# Nanobody variants against an Enterobacterales DUF4326 domain-containing protein

The nanobody covered a patch of the target made of a helix, a strand and their adjoining loops, where aliphatic side chains lay among charged and polar ones. The target was a DUF4326 domain-containing protein from Enterobacterales, possibly a single domain of it.

Target sequence: MNNLLVIYHEDFLCYEKLKRKIKNITINMDDFKITTTHDKRGILLRLSTEITFELNIVKEVNLNDISHSIIFNCFNEYDEIITEIKEKNIPIRIINLKLAKAINIKGTTFGKGSSETYEYIGRGSKWGNPYSMYENGDDRDEVIRKFKYDFDFDKFLNVKKEDFIHLKGKKLGCFCNPQACHGDVIADYLNSLDDGE

Starting nanobody: EVQLVESGGGLVQPGGSLTLSCAASGSVSNILIMAWYRQAPGKKRELVAGIYDSGVAGYADSVKGRFTISRDNAKNSVYLQMNSLRAEDTAVYYCAVQKSSYRGRWHWGQGTLVTVSS

Co-folded model of the target and the binder:
Amino acid sequence: MNNLLVIYHEDFLCYEKLKRKIKNITINMDDFKITTTHDKRGILLRLSTEITFELNIVKEVNLNDISHSIIFNCFNEYDEIITEIKEKNIPIRIINLKLAKAINIKGTTFGKGSSETYEYIGRGSKWGNPYSMYENGDDRDEVIRKFKYDFDFDKFLNVKKEDFIHLKGKKLGCFCNPQACHGDVIADYLNSLDDGE
Amino acid sequence: EVQLVESGGGLVQPGGSLTLSCAASGSVSNILIMAWYRQAPGKKRELVAGIYDSGVAGYADSVKGRFTISRDNAKNSVYLQMNSLRAEDTAVYYCAVQKSSYRGRWHWGQGTLVTVSS
């Protein structure tokens, strides 16, 4: 029985790319199972409704049970397990991803600027959340829900959803210490986009 | 060491509704995934819907919009609300769970028959 190790970065949300890559690696497998350490985004569970396999979530991978591997990687975060897989001569495919991520810039040298790898998305920027916890008694969850609604339905006055594509792969800076922010909504959208590769 | 008891199957007319229930007992403190599978005569067992302890759920395309999976973590129970039933939904429906463990083993119920027929 082929046992495919699938590991994906938890910020990776592109179901179609996941499906395409797994279909390609399993094209000649009659029966197989998928082993993973997490499926926090539910995209492997979704895949298991479209392709027949047994899905196994394990706390720790036993590489002696693994026949093939594919890793959806960002910023070399899986170097240790990649090394272990290679040392055991297990076939491995590494898919390198460009993921956006919201970060808290309080106390850092980041600023309210823009570069190839960084964008300020907080108050006063083009990308800022127009809803304020300060003005309407809204809590953090409510201002983020209002932002998400406007984002999903293209309700912003001066920016379209497609304009956010310029932020793909960037660190998205704001002052949300260490709590959720509208940057997570932006990042999730960008990280769901299929690059066709 | 996990026991699964399904209920709610039966005979129903096309367009009708049924609710399947499954209660887990025994060693239930770390159930990660609860799911409904089905198997029609002569076909492979297929996943219909699954749900993580977090509430993240997935559905087969053939049932999406008609079936809703839910779970009650306090009762260690999973439910499948089946609406707008069709003849092709006729199958034995199995409750299955996976515990959060180092081995990732699935545990299966005995199945409950759903027949959609006029």
């Amino acid at each position: 029985m082929n046992n495919l190790l699938v590991i994906y970065h938890e910020d990776f949300l592109c179901y179609e790319k996941l499906k395409r890559k797994i279909k390609n690696i399993t094209i000649n497998m009659d029966d197989f199972k998928i082993t993973t350490t997490h499926d926090k985004r539910g995209i492997l569970l979704r895949l298991s409704t479209e392709i027949t396999f047994e899905l196994n979530i394990v706390k720790e991978v036993n590489l002696n049970d693994i026949s093939h591997s594919i890793i959806f990687n960002c910023f070399n975060e899986y170097d240790e397990i990649i090394t272990e897989i290679k040392e055991k001569n297990i076939p491995i495919r590494i898919i390198n991803l460009k993921l956006a991520k919201a970060i808290n810039i309080k106390g850092t040298t980041f600023g309210k600027g823009s570069s190839e790898t960084y964008e300020y998305i907080g108050r006063g920027s083009k990308w800022g959340n127009p809803y304020s916890m300060y003005e309407n008694g809204d809590d953090r969850d409510e201002v983020i829900r209002k932002f998400k609604y406007d984002f999903d339905f293209d309700k912003f006055l001066n920016v379209k959803k497609e304009d956010f594509i310029h932020l793909k792969g960037k660190k998205l800076g704001c002052f949300c210490n260490p709590q959720a922010c509208h940057g997570d909504v932006i990042a999730d959208y960008l990280n769901s986009l299929d690059d066709g590769e | 060491e996990v026991q699964l008891v399904e209920s709610g199957g039966g005979l129903v007319q096309p367009g009708g509704s049924l609710t399947l229930s499954c209660a887990a007992s025994g060693s239930v403190s770390n159930i990660l995934i609860m799911a409904w599978y089905r198997q029609a005569p002569g076909k492979k067992r297929e996943l219909v819907a699954g749900i993580y302890d977090s509430g993240v759920a997935g559905y087969a395309d053939s049932v999406k919009g008609r079936f809703t999976i839910s779970r009650d973590n306090a009762k260690n129970s999973v439910y499948l609300q089946m609406n707008s039933l069709r003849a092709e939904d006729t199958a034995v429906y199995y409750c299955a769970v996976q515990k959060s463990s180092y081995r990732g083993r699935w545990h299966w119920g005995q199945g409950t028959l759903v027949t959609v027929s006029s």

All structures and binding changes came from computational prediction, not measurement. Numbering runs sequentially along each chain and follows no antibody scheme.

At the start, the binder's CDR1 and CDR3 met the target's strand, its framework Leu47 rested on the helix, and CDR2 reached both. Each mutation was made in the parent sequence, meaning the best binder up to that point.

## Tyr52 to Arg

Tyr52 to Arg in CDR2 sent predicted binding far below that of the parent sequence. The tyrosine had hydrogen-bonded to target Asp39 and packed against Asp39, Leu45 and Ile57, whereas the variant could not be placed reliably. Arginine could in principle pair with the aspartate, but probably could not replace an aromatic ring on the two aliphatic side chains.

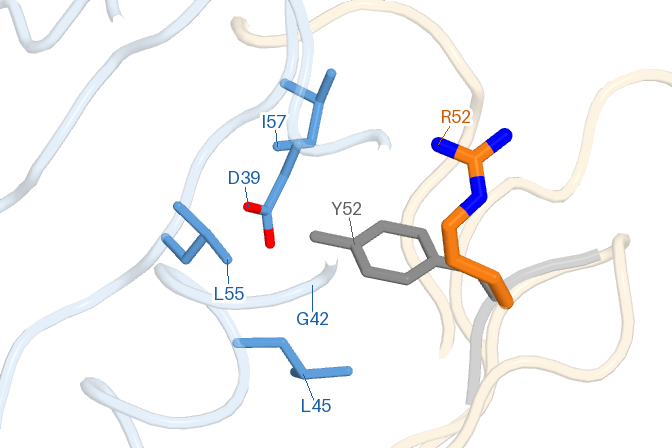
Tyr52 to Arg, laid onto the parent's pose, with the old side chain in gray, the new in orange, and target Asp39, Leu45 and Ile57 among the residues in blue. Only one of the repeated predictions is pictured each time, with dashes for its possible hydrogen bonds; the text counts only contacts that most of the models share.

## Ser101 to Arg

With Ser101 to Arg in CDR3, the modelled interface was much worse than the parent's. Serine had grazed target Ile57, Val58 and Lys59, and arginine left the binding position uncertain. A long, positive side chain may have been both crowded and repelled beside that lysine.

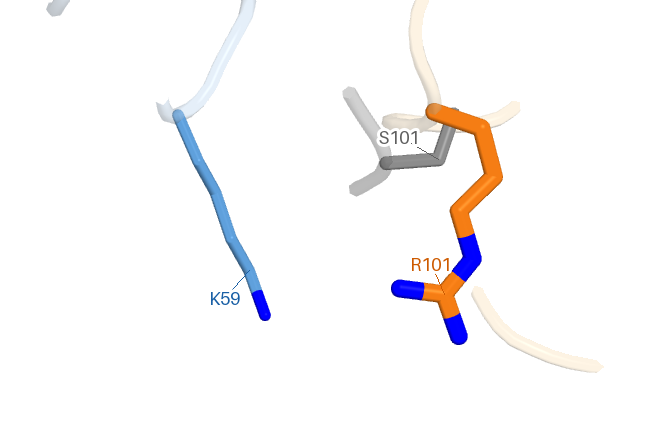
Ser101 to Arg, shown with target Lys59.

## Ser100 to Gly

The Ser100 to Gly variant's predicted affinity decreased sharply. This CDR3 serine had only brushed target Lys59, so lost contact hardly explained why no dependable complex emerged. Glycine may have made the loop too flexible.

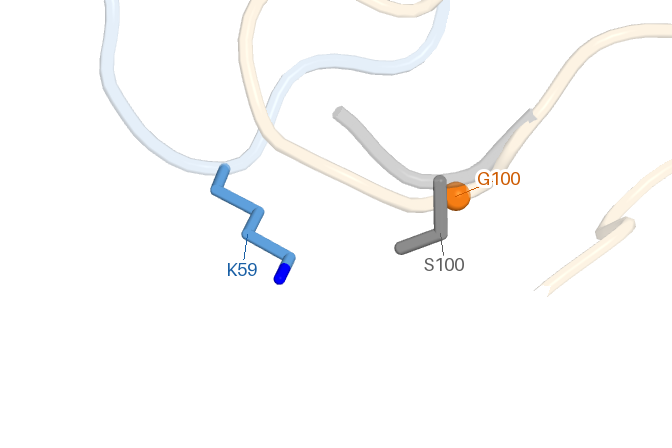
Ser100 to Gly, overlaid on the parent's pose beside target Lys59.

## Ser100 to Asp

Ser100 to Asp raised predicted binding, and the variant became the parent sequence. Aspartate touched target Lys59 as lightly as serine had. Attraction between opposite charges, which needs no tight packing, was a plausible reason for the gain.

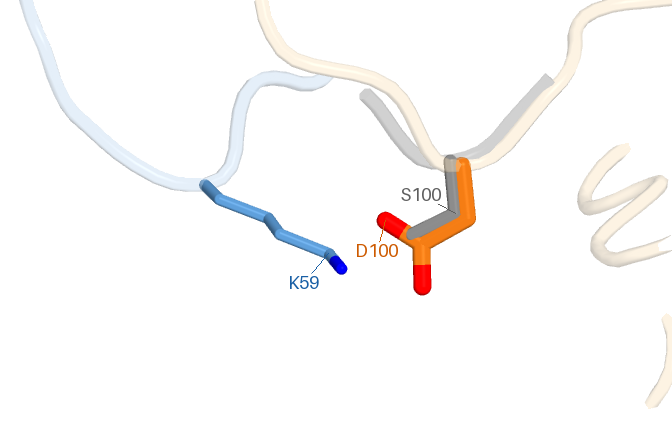
Ser100 to Asp, shown with target Lys59.

## Leu32 to Gln

The computed interface for Leu32 to Gln in CDR1 was far poorer than the parent's. Leucine had packed against target Ile57, and with glutamine the nanobody had no convincing placement. A polar amide was presumably a poor partner for that hydrophobic side chain.

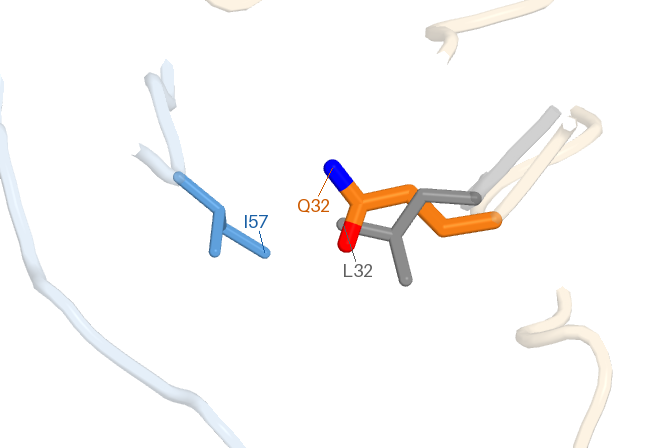
Leu32 to Gln, shown with target Ile57.

## Val56 to Asp

The Val56 to Asp variant's expected affinity fell steeply. This CDR2 valine had skimmed the target loop at Lys40, Arg41 and Gly42. Despite the two basic residues there, aspartate gave no trustworthy complex, perhaps because a charged group was costly to strip of water or was repelled by target Asp39.

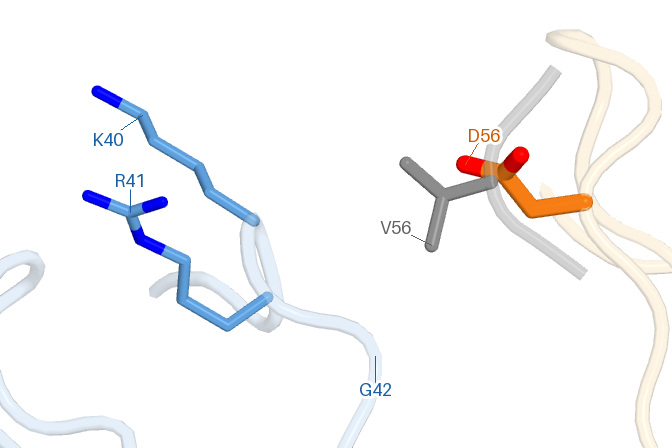
Val56 to Asp, shown with target Lys40, Arg41 and Gly42.

## Arg103 to Phe

Arg103 to Phe in CDR3 brought predicted binding down relative to the parent sequence. Both residues made only glancing contact with target Val58. The ring gained no packing, and the contacts did not explain the loss.

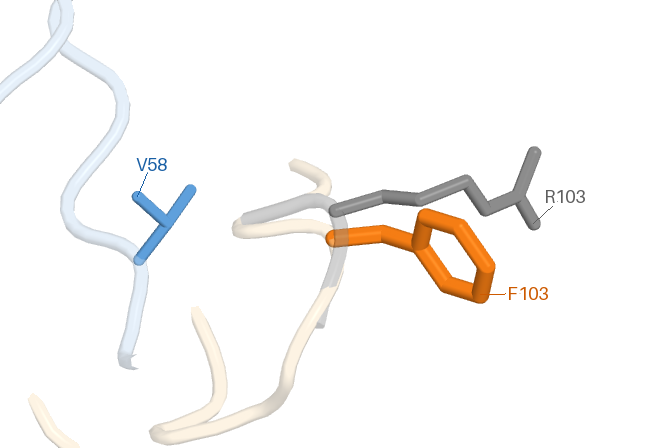
Arg103 to Phe, shown with target Val58.

## Tyr102 to Met

For Tyr102 to Met in CDR3, the modelled interface was better than the parent's, and the mutation was kept alongside Asp100. In the parent, tyrosine had only just reached target Val58 and Glu60, whereas methionine packed against Lys59 and Glu60. Its flexible chain may have fitted along their aliphatic stems more easily than a rigid ring.

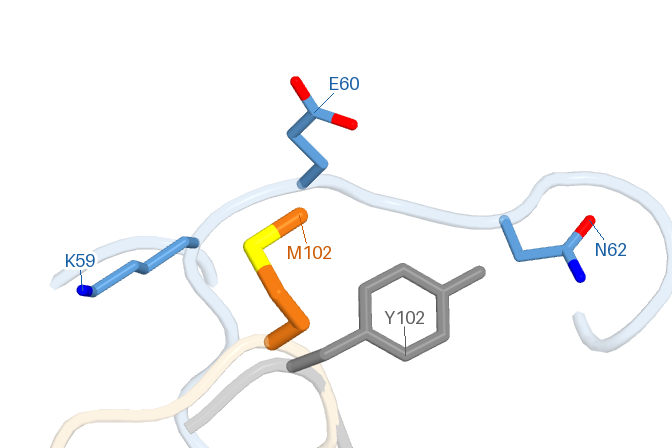
Tyr102 to Met, shown with target Lys59, Glu60 and Asn62.

## Val56 to Gln

The Val56 to Gln variant's predicted affinity decreased. Where valine had made light contact, glutamine packed against target Arg41 and Gly42 and hydrogen-bonded to the backbone of both. These bonds may not have repaid the cost of ordering and desolvating a polar side chain, which would fit the larger loss with charged aspartate.

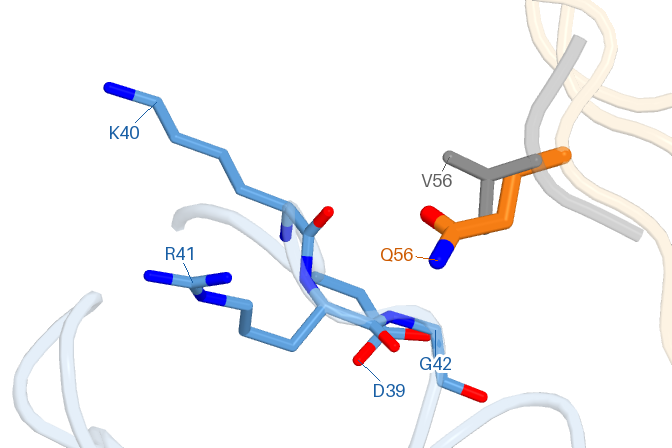
Val56 to Gln, shown with target Asp39, Lys40, Arg41 and Gly42.

## Met102 to Glu

Met102 to Glu lowered computed binding against the parent sequence. Methionine's packing on target Lys59 and Glu60 gave way to faint contacts with those residues and Val58. Repulsion from Glu60 may have offset any attraction to Lys59, leaving the uncharged side chain better suited to this pair.

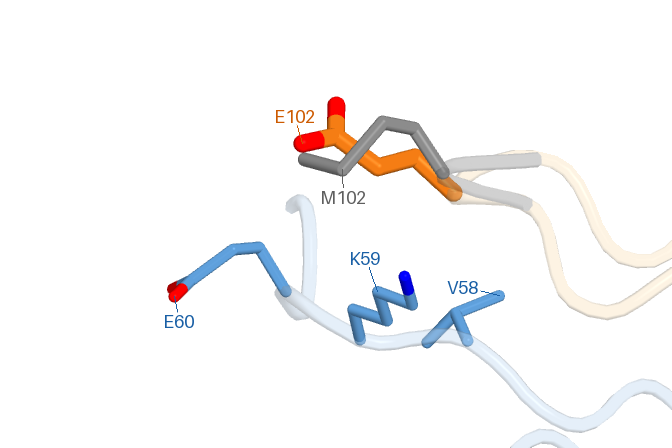
Met102 to Glu, shown with target Val58, Lys59 and Glu60.

## Gly50 to Thr

With Gly50 to Thr in CDR2, the predicted interface was much worse than the parent's. Glycine had lain just within reach of Leu45 on the target helix, and threonine left no well-defined binding mode. There was probably too little room for a branched side chain.

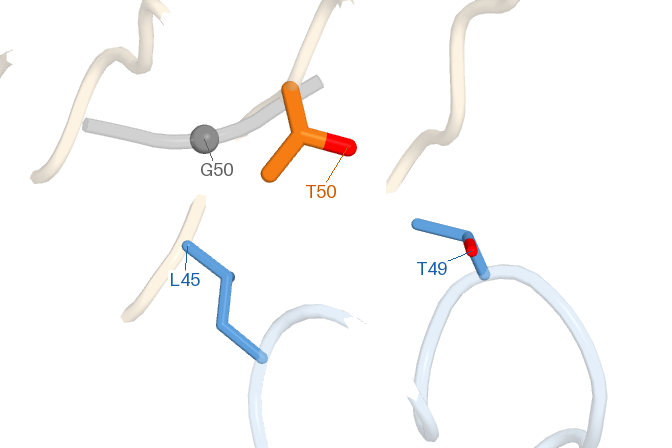
Gly50 to Thr, shown with target Leu45 and Thr49.

## Leu32 to Phe

The Leu32 to Phe variant's modelled affinity dropped heavily. Phenylalanine kept the position hydrophobic, yet the complex in which leucine had rested on target Ile57 was no longer reliably predicted. Together with the glutamine result, this suggested that both shape and nonpolar character mattered.

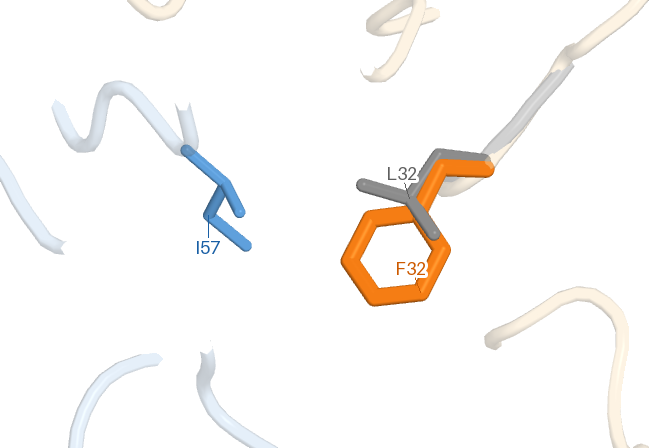
Leu32 to Phe, superimposed on the parent's pose beside target Ile57.

## Gly58 to Ala

Gly58 to Ala in CDR2 moved predicted binding up, and it joined Asp100 and Met102 in the parent sequence. Glycine had scarcely met target Leu45, while alanine packed against both Leu45 and Arg46. Binder Leu47 also gained packing on target Leu45, although binder Tyr59 lost its backbone hydrogen bond to target Thr49. A snugger fit against the helix apparently outweighed that loss.

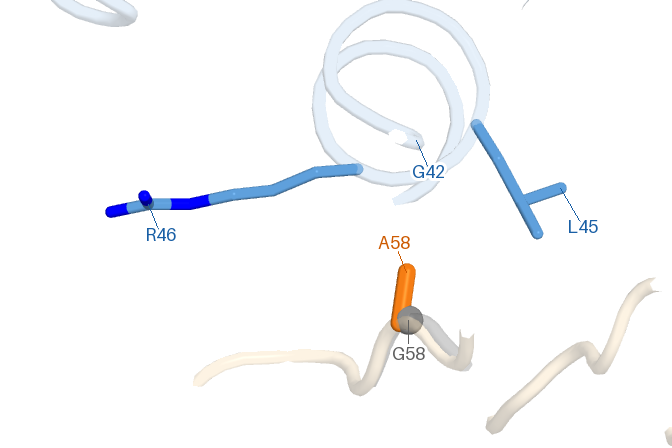
Gly58 to Ala, shown with target Gly42, Leu45 and Arg46.

## Gly50 to Arg

The computed interface for Gly50 to Arg fell far short of the parent's. Glycine had sat at the edge of target Leu45, and arginine, like threonine, left the nanobody without a credible placement. The same result from two such different side chains pointed to a lack of space.

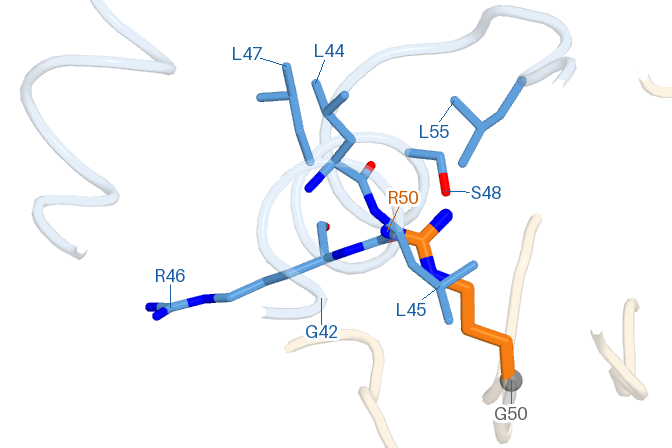
Gly50 to Arg, laid onto the parent's pose, with target residues including Leu45, Arg46, Ser48 and Leu55.

## Ser101 to Ile

The Ser101 to Ile variant's expected affinity decreased. Isoleucine grazed target Ile57, Val58 and Lys59 just as serine had. Binder Gln98 gained a hydrogen bond to target Asn56, but binder Met102 lost its packing on target Lys59. As with arginine, extra bulk here may have disturbed the seating of CDR3.

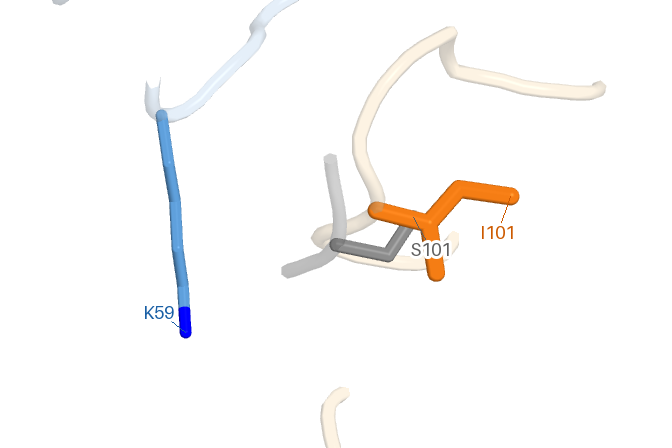
Ser101 to Ile, shown with target Lys59.

## Gly104 to Leu

Gly104 to Leu in CDR3 left predicted binding far below that of the parent sequence. Glycine had lightly touched target Asn56, Ile57 and Val58. Leucine packed against Asn56, and binder Asp61 gained a salt bridge with target Arg46. However, binder Gln98 lost its hydrogen bond to the target's Ile57 backbone, and binder Leu47 and Met102 lost their packing on target Leu45 and Lys59, respectively. The larger side chain seemed to have shifted the nanobody on the site.

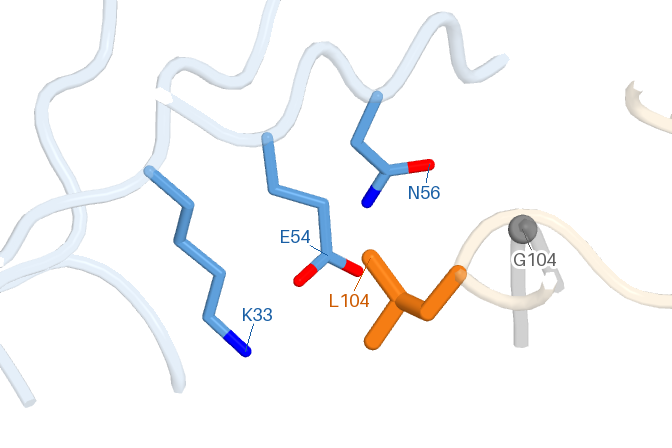
Gly104 to Leu, with the parent laid onto the variant's pose beside target Lys33, Glu54 and Asn56.

## The resulting design and what the target favors

The best design combined Ser100 to Asp, Tyr102 to Met and Gly58 to Ala. Its interface was confidently predicted, and its computed binding ranked far above that of the start.

Final nanobody: EVQLVESGGGLVQPGGSLTLSCAASGSVSNILIMAWYRQAPGKKRELVAGIYDSGVAAYADSVKGRFTISRDNAKNSVYLQMNSLRAEDTAVYYCAVQKDSMRGRWHWGQGTLVTVSS

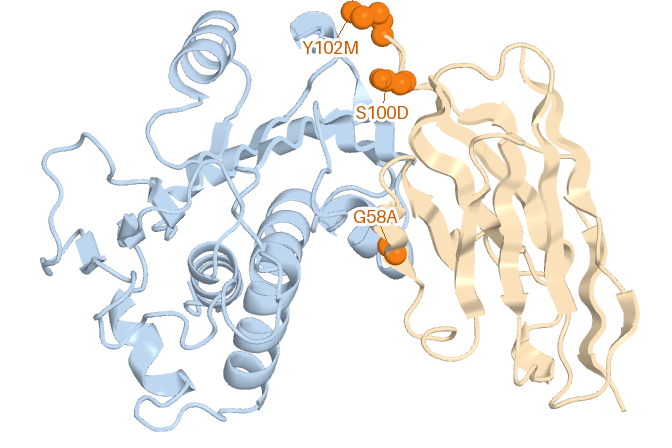
The final complex, with the target in pale blue, the binder in pale orange and the side chains that differ from the start as orange spheres.

The predictions favored close nonpolar packing on target Leu45 and Ile57. On the binder, that meant leucine at 32, tyrosine at 52 with its hydrogen bond to target Asp39, and a small alanine at 58. Binder Leu47 added packing on the helix, while Gln98 and Trp106 hydrogen-bonded to the backbone of the target strand, though none of these three was varied.

Near target Lys59 and Glu60, the preferred binder had an acidic residue at 100 and a flexible, uncharged methionine at 102. Valine at binder position 56 fared better than either polar replacement, and arginine at 103 better than phenylalanine.

The predictions disfavored added bulk at binder Gly50, Ser101 and Gly104, where light contact did not appear to mean spare room, and they disfavored glycine at 100. A nearby opposite charge or an extra hydrogen bond was not enough on its own to improve modelled binding.